# Minibinder mutants against a Halosimplex NUDIX hydrolase

Target, a NUDIX hydrolase from Halosimplex (possibly one domain of it): MTDEETRADRKERYHRVLRTVALNTGGAQHPGCRPYQIRLILCAHANLPVDGVERSVRAAVENDDLYRWTDGEGRERLTLATKPDLRGVAVYWAERGDQQRLESANRAIREVREDTGLPGKR

Starting binder: SDPAQEFMIALKKNVDPKLSAAGKARLDRVLDRVQDRVDADPAAFPRAGARALGRAEELLGGTSRDWERFRARQLARFGLDPAGENEYDPDD

Structure prediction before any mutation:
Amino acid sequence: MTDEETRADRKERYHRVLRTVALNTGGAQHPGCRPYQIRLILCAHANLPVDGVERSVRAAVENDDLYRWTDGEGRERLTLATKPDLRGVAVYWAERGDQQRLESANRAIREVREDTGLPGKR
Amino acid sequence: SDPAQEFMIALKKNVDPKLSAAGKARLDRVLDRVQDRVDADPAAFPRAGARALGRAEELLGGTSRDWERFRARQLARFGLDPAGENEYDPDD
């Protein structure tokens, strides 16, 4: 066991991160979560260690399970890499008239993987 | 070991259970403002954190013995600047 954390613990934390992003995404008006918000929710409510949550977020971005983008106010956002949630990002940019960022969101939608591991695949 | 992050966790953990849904949303905006100020200038954290304590106290409807103990602990633990509690913030 890697010190005090098992493989099962890491898997559970990873899924909690993805679910937290999905549950706190509200369409085009809230198309993604700020990374600090994910940490606050999981650390304050589930008592997970901060650095563990940070590692799971980084892994999720590296695995393309989370889409990282910068919103119109310069804030970093994370959105679950599913077509429904990424369409919220596309609508966000369409409403702002930003064709270049809209095209980037549409590309991310086309690149969504068909695997079965992500929450919100209904 | 980011002190602003640890402060925001402590504040949310203590205050969220005591708030209505509308109060929780207001606390989230308070925390968003702390994060924005720290992103712009990490040196702003001592004043921004103290201001967040003042806003949380207002959301709770005032003070209590338990709140004063918690507030005092956060001021000491995170080196917050009490002068920030009533600081004017035009972006708030």

All structures and binding effects described here are computed, and none has been measured.

## Q5M and K18Y

Binder Q5, in helix 1, hydrogen-bonds to target R39 and rests against R39 and V50, while K18 has no lasting contact. Predicted binding is greatly improved, and this mutant becomes the current lead.

M5 gives up the hydrogen bond and lies against target Y36, R39 and L40, and binder D32 now also leans on target R34. Y18 makes no lasting contact either. Methionine's flexible, nonpolar chain probably suits this patch, though its effect is not isolated.

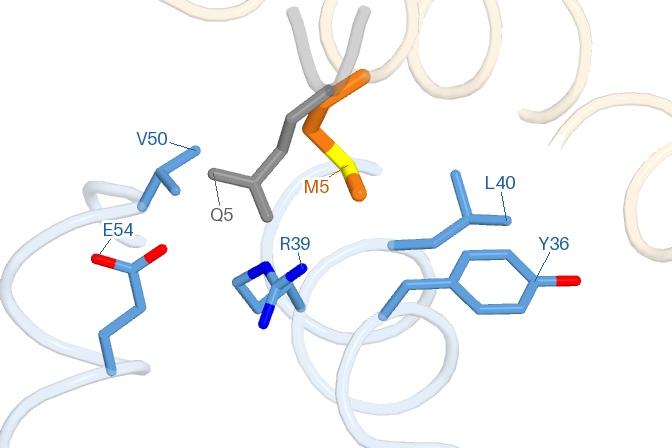
Q5M near target Y36, R39, L40 and V50, with the old side chain gray, the new one orange and target residues blue. These views use one predicted model apiece and draw its polar contacts as dashes; the text goes by what most predictions agree on, which may be fewer bonds.

## I9L and Q35K

Binder I9 touches target L40, C43 and A44, and Q35, in helix 2, touches Y36. The mutant comes out behind in the prediction and is dropped.

L9 no longer reaches L40, and K35 keeps Y36 but brings positive charge near target R39. Binder M5 loses Y36, and K13 loses A44 and N47. Charge repulsion and altered packing could both contribute.

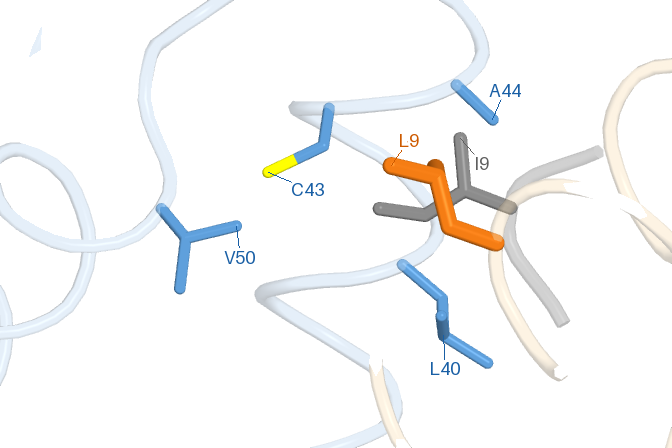
I9L beside target L40, C43 and A44.

## E6Q, M8K, L31Y and Y88P

Binder M8 sits against target Y36 and L31 against L40. E6 and Y88 have no regular partner. The modelled interaction gets stronger, and the current lead takes on all four mutations.

Y31 spans target Y36 and L40, K8 keeps Y36, Q6 grazes V50, and P88 has no steady contact. Binder K12 gains target H45, while the M5–Y36, I9–L40 and D16–H45 contacts (binder first) disappear. The broader tyrosine ring may cover this surface better, but the credit is shared.

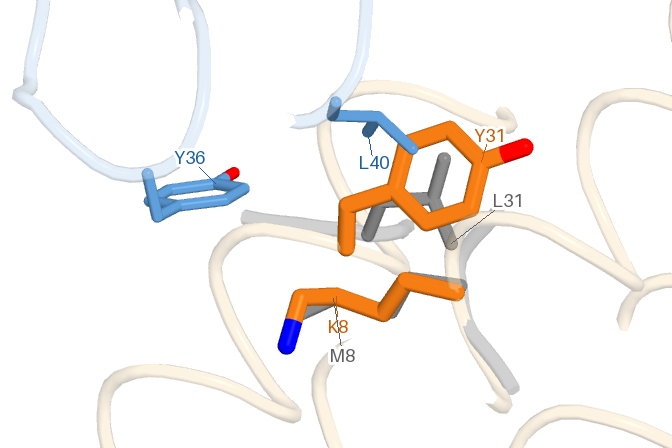
L31Y and M8K with target Y36 and L40.

## K12N and K13L

In helix 1, binder K12 lies along target L40, A44 and H45, and K13 touches A44 and hydrogen-bonds to N47. The pair is predicted to weaken binding severely and is discarded.

No reliable placement on the target emerges. Asparagine lacks lysine's long hydrocarbon stem, and leucine's side chain cannot hydrogen-bond, so either may be responsible.

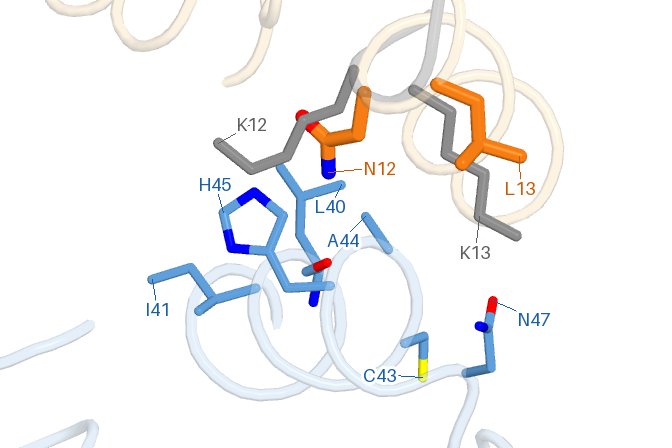
K13L and K12N overlaid near target L40, A44, H45 and N47.

## K12Q and D36A

Binder K12 covers target L40, A44 and H45, while D36, in helix 2, forms salt bridges with R34 and R75. Predicted binding is sharply reduced, so the current lead stays.

The binder's position becomes uncertain. Alanine cannot pair with arginines, and glutamine is shorter than lysine, so both helices may lose their hold.

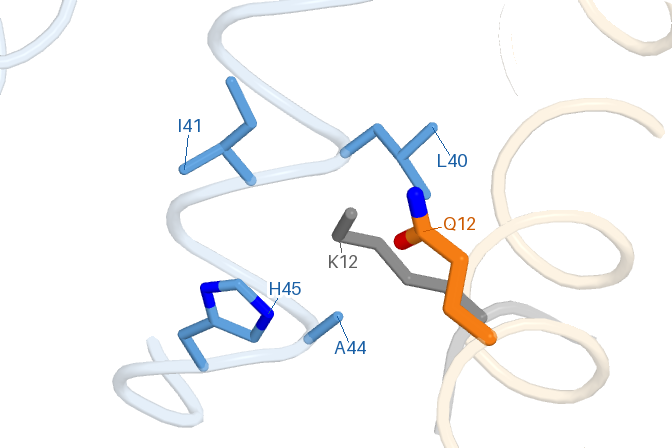
K12Q overlaid near target L40, A44 and H45.

## K8Y and D32I

Binder K8 touches target Y36. D32, in helix 2, has a salt bridge to R34 and hydrogen bonds to Q37 and Y36, including a backbone bond. This combination is predicted to be very harmful and is not kept.

The model finds no dependable arrangement. Isoleucine cannot replace the carboxylate's polar bonds, a likely cost whatever Y8 does.

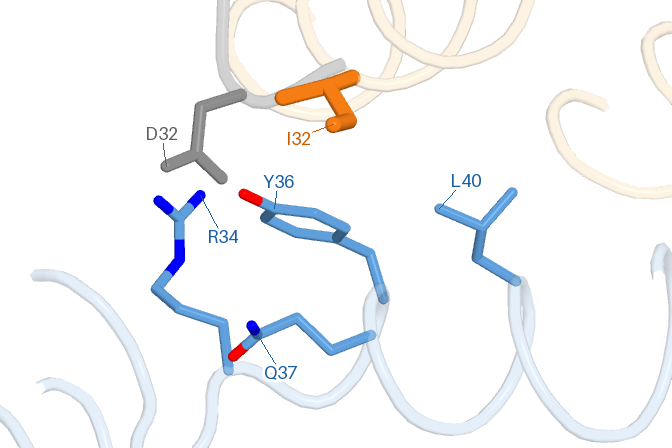
D32I among target R34, Y36 and Q37.

## D32K and D36N

Both binder aspartates pair with target R34, and D36 also pairs with R75. The mutant falls far behind the current lead in the prediction.

Its docking is unresolved. Reversing one charge and neutralizing the other probably turns attraction to these arginines into repulsion.

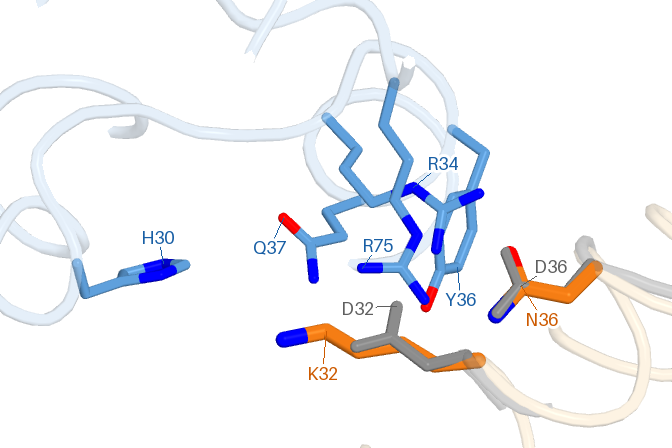
D32K and D36N overlaid near target R34, Y36, Q37 and R75.

## K8V, Y31M and D32F

Binder K8 and Y31 both touch target Y36, Y31 also meets L40, and D32 bonds to R34, Y36 and Q37. The modelled interaction gets much weaker, and the mutations are set aside.

No trustworthy complex forms. Phenylalanine is another nonpolar substitute for D32, and the smaller V8 and M31 may also cover Y36 less well.

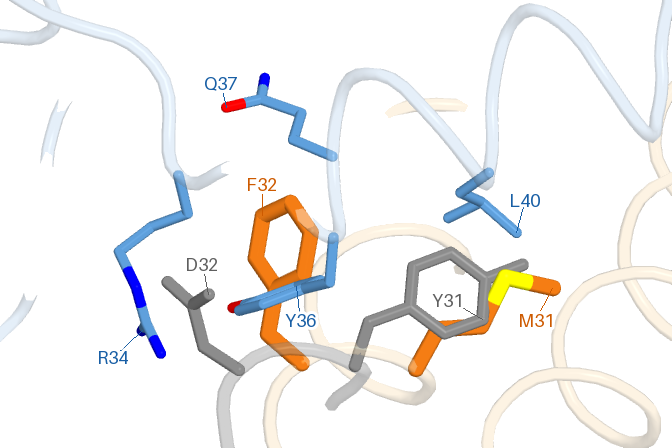
D32F and Y31M with target R34, Y36, Q37 and L40.

## I9T, Y31F and D36N

Binder I9 rests on target C43 and A44, Y31 on Y36 and L40, and D36 bridges R34 and R75. Predicted binding drops steeply, leaving the current lead in place.

The binder has no well-defined position. These substitutions roughly preserve shape, which suggests that chemistry matters: T9 adds polarity, F31 loses a hydroxyl and N36 loses a charge.

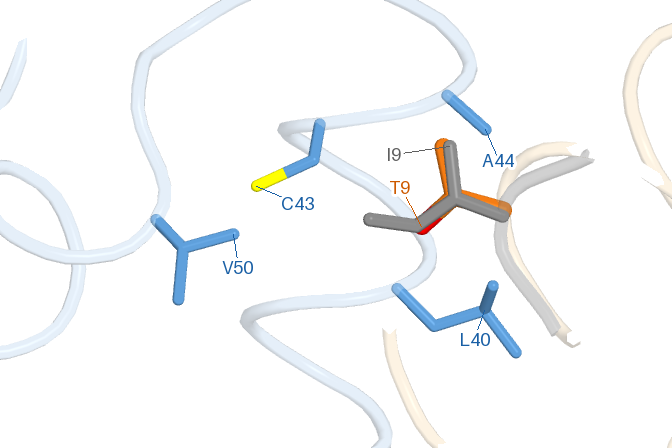
I9T overlaid near target L40, C43 and A44.

## Y31E, D32V, Q35W and D36S

These helix 2 residues face target R34, Y36, Q37, L40 and R75, with Q35 lying against R34 and Y36. Together the mutations are predicted to weaken binding greatly, and none is retained.

The model cannot settle on a placement. Losing both aspartates and the tyrosine ring could explain this, so little is learned about W35.

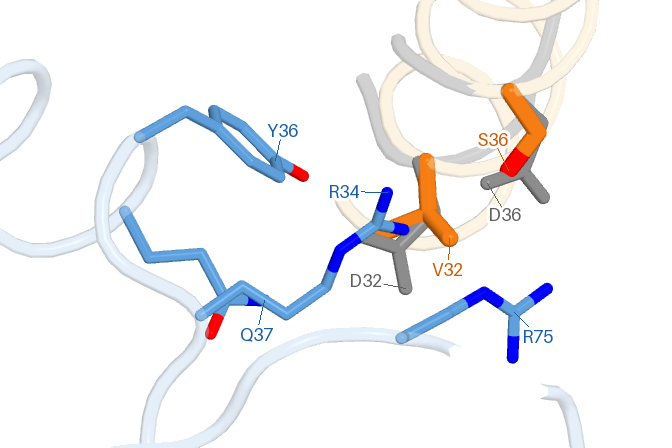
D32V and D36S overlaid near target R34, Y36, Q37 and R75.

## K12R and D32A

Binder K12 lies over target L40, A44 and H45, and D32 bonds to R34, Y36 and Q37. The prediction puts this mutant far behind, and it is dropped.

Its orientation is uncertain. Arginine preserves length and charge fairly well, making the lost carboxylate the likelier cause, although R12 is never tested alone.

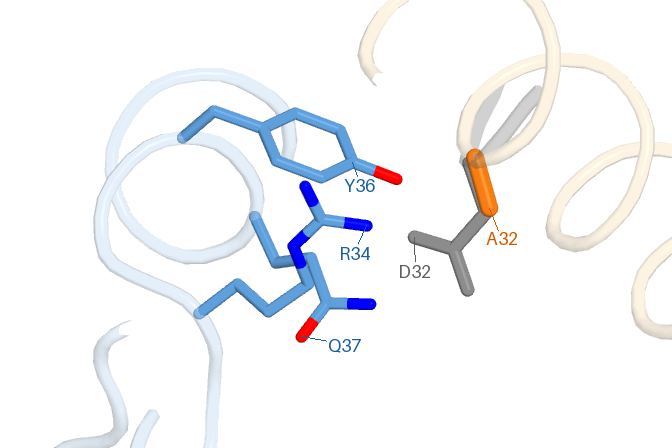
D32A overlaid near target R34, Y36 and Q37.

## I9V, Y31S and D36P

Binder I9 meets target C43 and A44, Y31 meets Y36 and L40, and D36 pairs with R34 and R75. Predicted binding is much reduced, and the current lead is unchanged.

The binder docks differently, with none of the new residues in steady contact. Smaller side chains and lost salt bridges probably undermine the original fit, and proline may also distort helix 2.

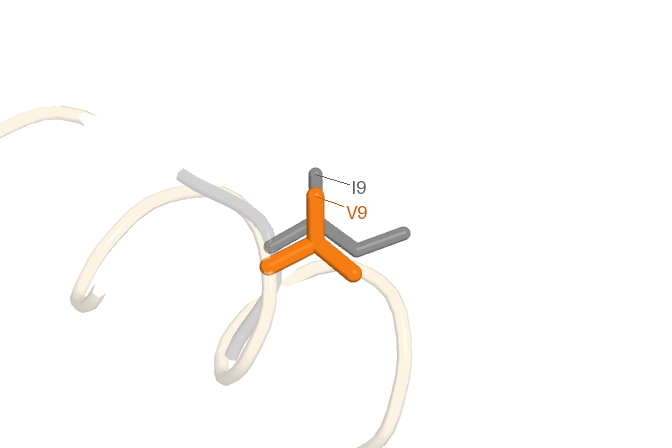
I9V, with no target residue close enough to be drawn.

## E58R, G61A and Q74M

Binder E58 is in helix 3, G61 in a loop and Q74 in helix 4, all without lasting target contact. The set is predicted to be helpful and joins the current lead.

The new residues have no steady partners either. However, binder K8 gains target L40, K12 gains I41, and D16 recovers its hydrogen bond to H45. An indirect effect on the fold is possible, but the contacts do not reveal the cause.

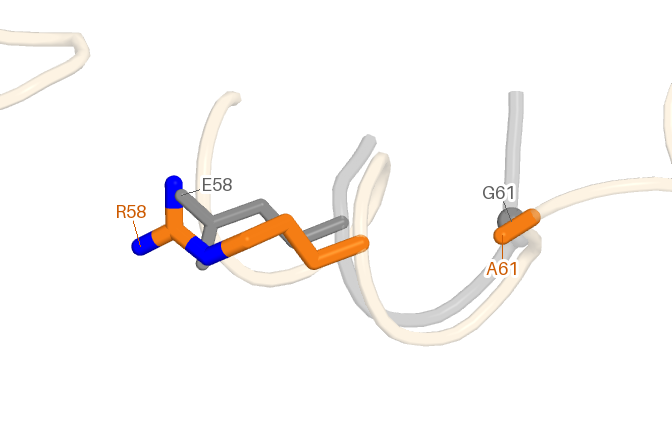
E58R and G61A, with no target residue close enough to be drawn.

## I9T and K13I

Binder I9 touches target C43 and A44, while K13 touches A44 and hydrogen-bonds to N47. The modelled interaction becomes far weaker, so neither mutation is kept.

No convincing complex results. The swap may mismatch both sites, putting a hydroxyl on a nonpolar patch and a hydrocarbon beside N47.

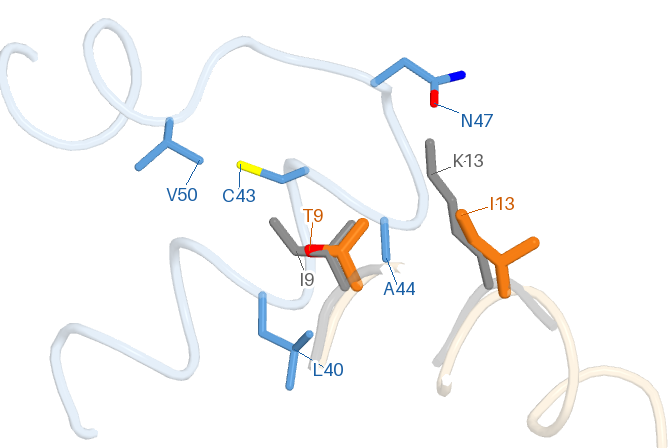
K13I and I9T overlaid near target C43, A44 and N47.

## M5E, K12I, D28M and D32T

Binder M5 lies on target R39 and L40, and K12 on L40, I41, A44 and H45. D28 only brushes Y36, while D32 bonds to R34, Y36 and Q37. The set is predicted to be very harmful and is discarded.

Placement is unreliable. Plausible costs include a charge beside L40, shorter reach at position 12 and the missing D32 salt bridge.

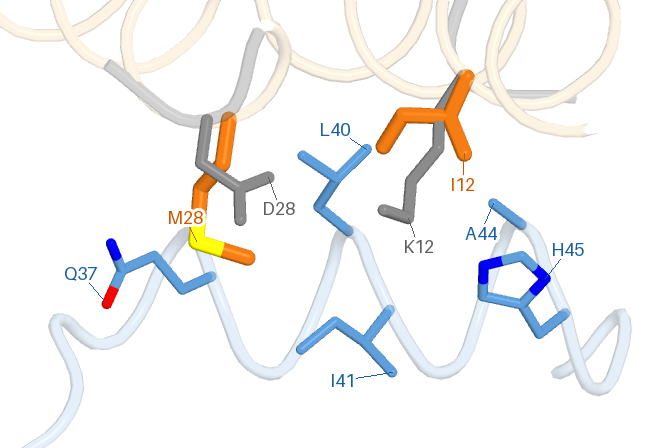
K12I and D28M overlaid near target Q37, L40, I41, A44 and H45.

## I9V, K12I, D28N and Y31E

Binder I9, K12 and Y31 together cover the target helix from Y36 to H45, and D28 skims Y36. This mutant trails the current lead by a wide margin in the prediction.

The docking is indeterminate even with D32 and D36 intact. That suggests the salt bridges are insufficient without the nonpolar packing.

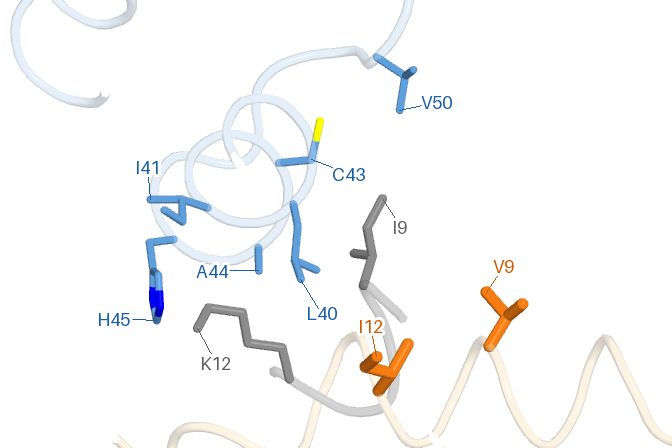
K12I and I9V overlaid near target L40, I41, C43, A44 and H45.

## M5L, I9V, K12R and D32N

Binder M5, I9 and K12 line the target helix between R39 and H45, and D32 pairs with R34. Predicted binding is heavily reduced, and the mutations are not carried forward.

The model gives no secure position. Each substitution is conservative, but N32 forfeits the salt bridge, and small packing changes may add up.

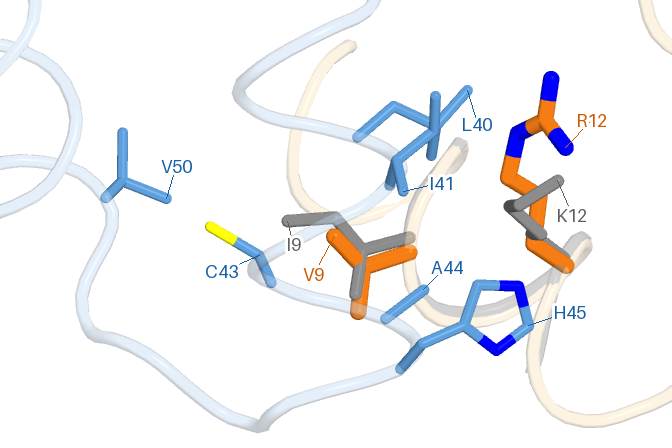
K12R and I9V overlaid near target L40, I41, C43, A44 and H45.

## D16Y and Q35Y

Binder D16 hydrogen-bonds to target H45, and Q35 rests against R34 and Y36. The pair is predicted to weaken binding drastically, so the current lead stands.

The complex is poorly defined. An earlier lead lacked the D16 bond, so crowding by the rings may matter more than its loss.

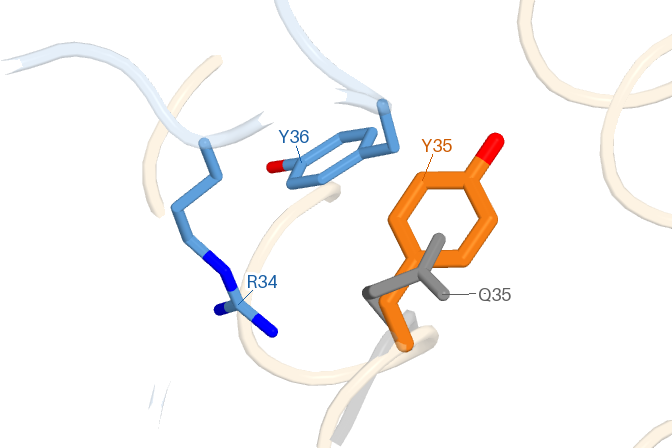
Q35Y overlaid near target R34 and Y36.

## Final design and target preferences

The best design carries Q5M, E6Q, M8K, K18Y, L31Y, E58R, G61A, Q74M and Y88P. Its predicted binding is far better than that of the starting binder, and its interface is modelled with confidence.

Final binder: SDPAMQFKIALKKNVDPYLSAAGKARLDRVYDRVQDRVDADPAAFPRAGARALGRAERLLAGTSRDWERFRARMLARFGLDPAGENEPDPDD

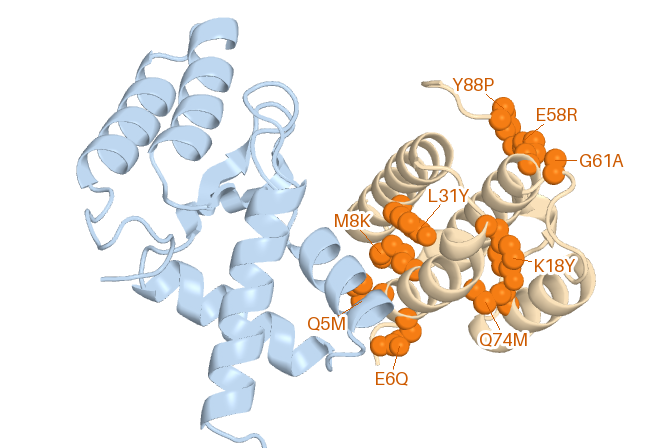
The whole final complex, with the target pale blue, the binder pale orange and side chains that differ from the start as orange spheres.

The predictions favor nonpolar coverage of the target helix from Y36 to H45. Binder M5 covers R39 and L40, I9 covers C43 and A44, and the Y31 ring shares Y36 and L40 with K8. Long side chains suit positions 12 and 13, where K12 spans L40, I41, A44 and H45, and K13 hydrogen-bonds to N47. Binder D16 adds a bond to H45.

On helix 2, the predictions favor acidic side chains. Binder D32, D36 and D39 pair with target R34, D36 also reaches R75, and D32 hydrogen-bonds to Y36 and Q37, with neutral Q35 alongside.

The predictions argue against removing the charge at binder position 32 or 36, replacing I9, K12 or K13, making position 31 small or acidic, and placing lysine at 35 or bulky rings at 16 and 35. Every mutant combines several mutations, so each single-position preference remains an inference.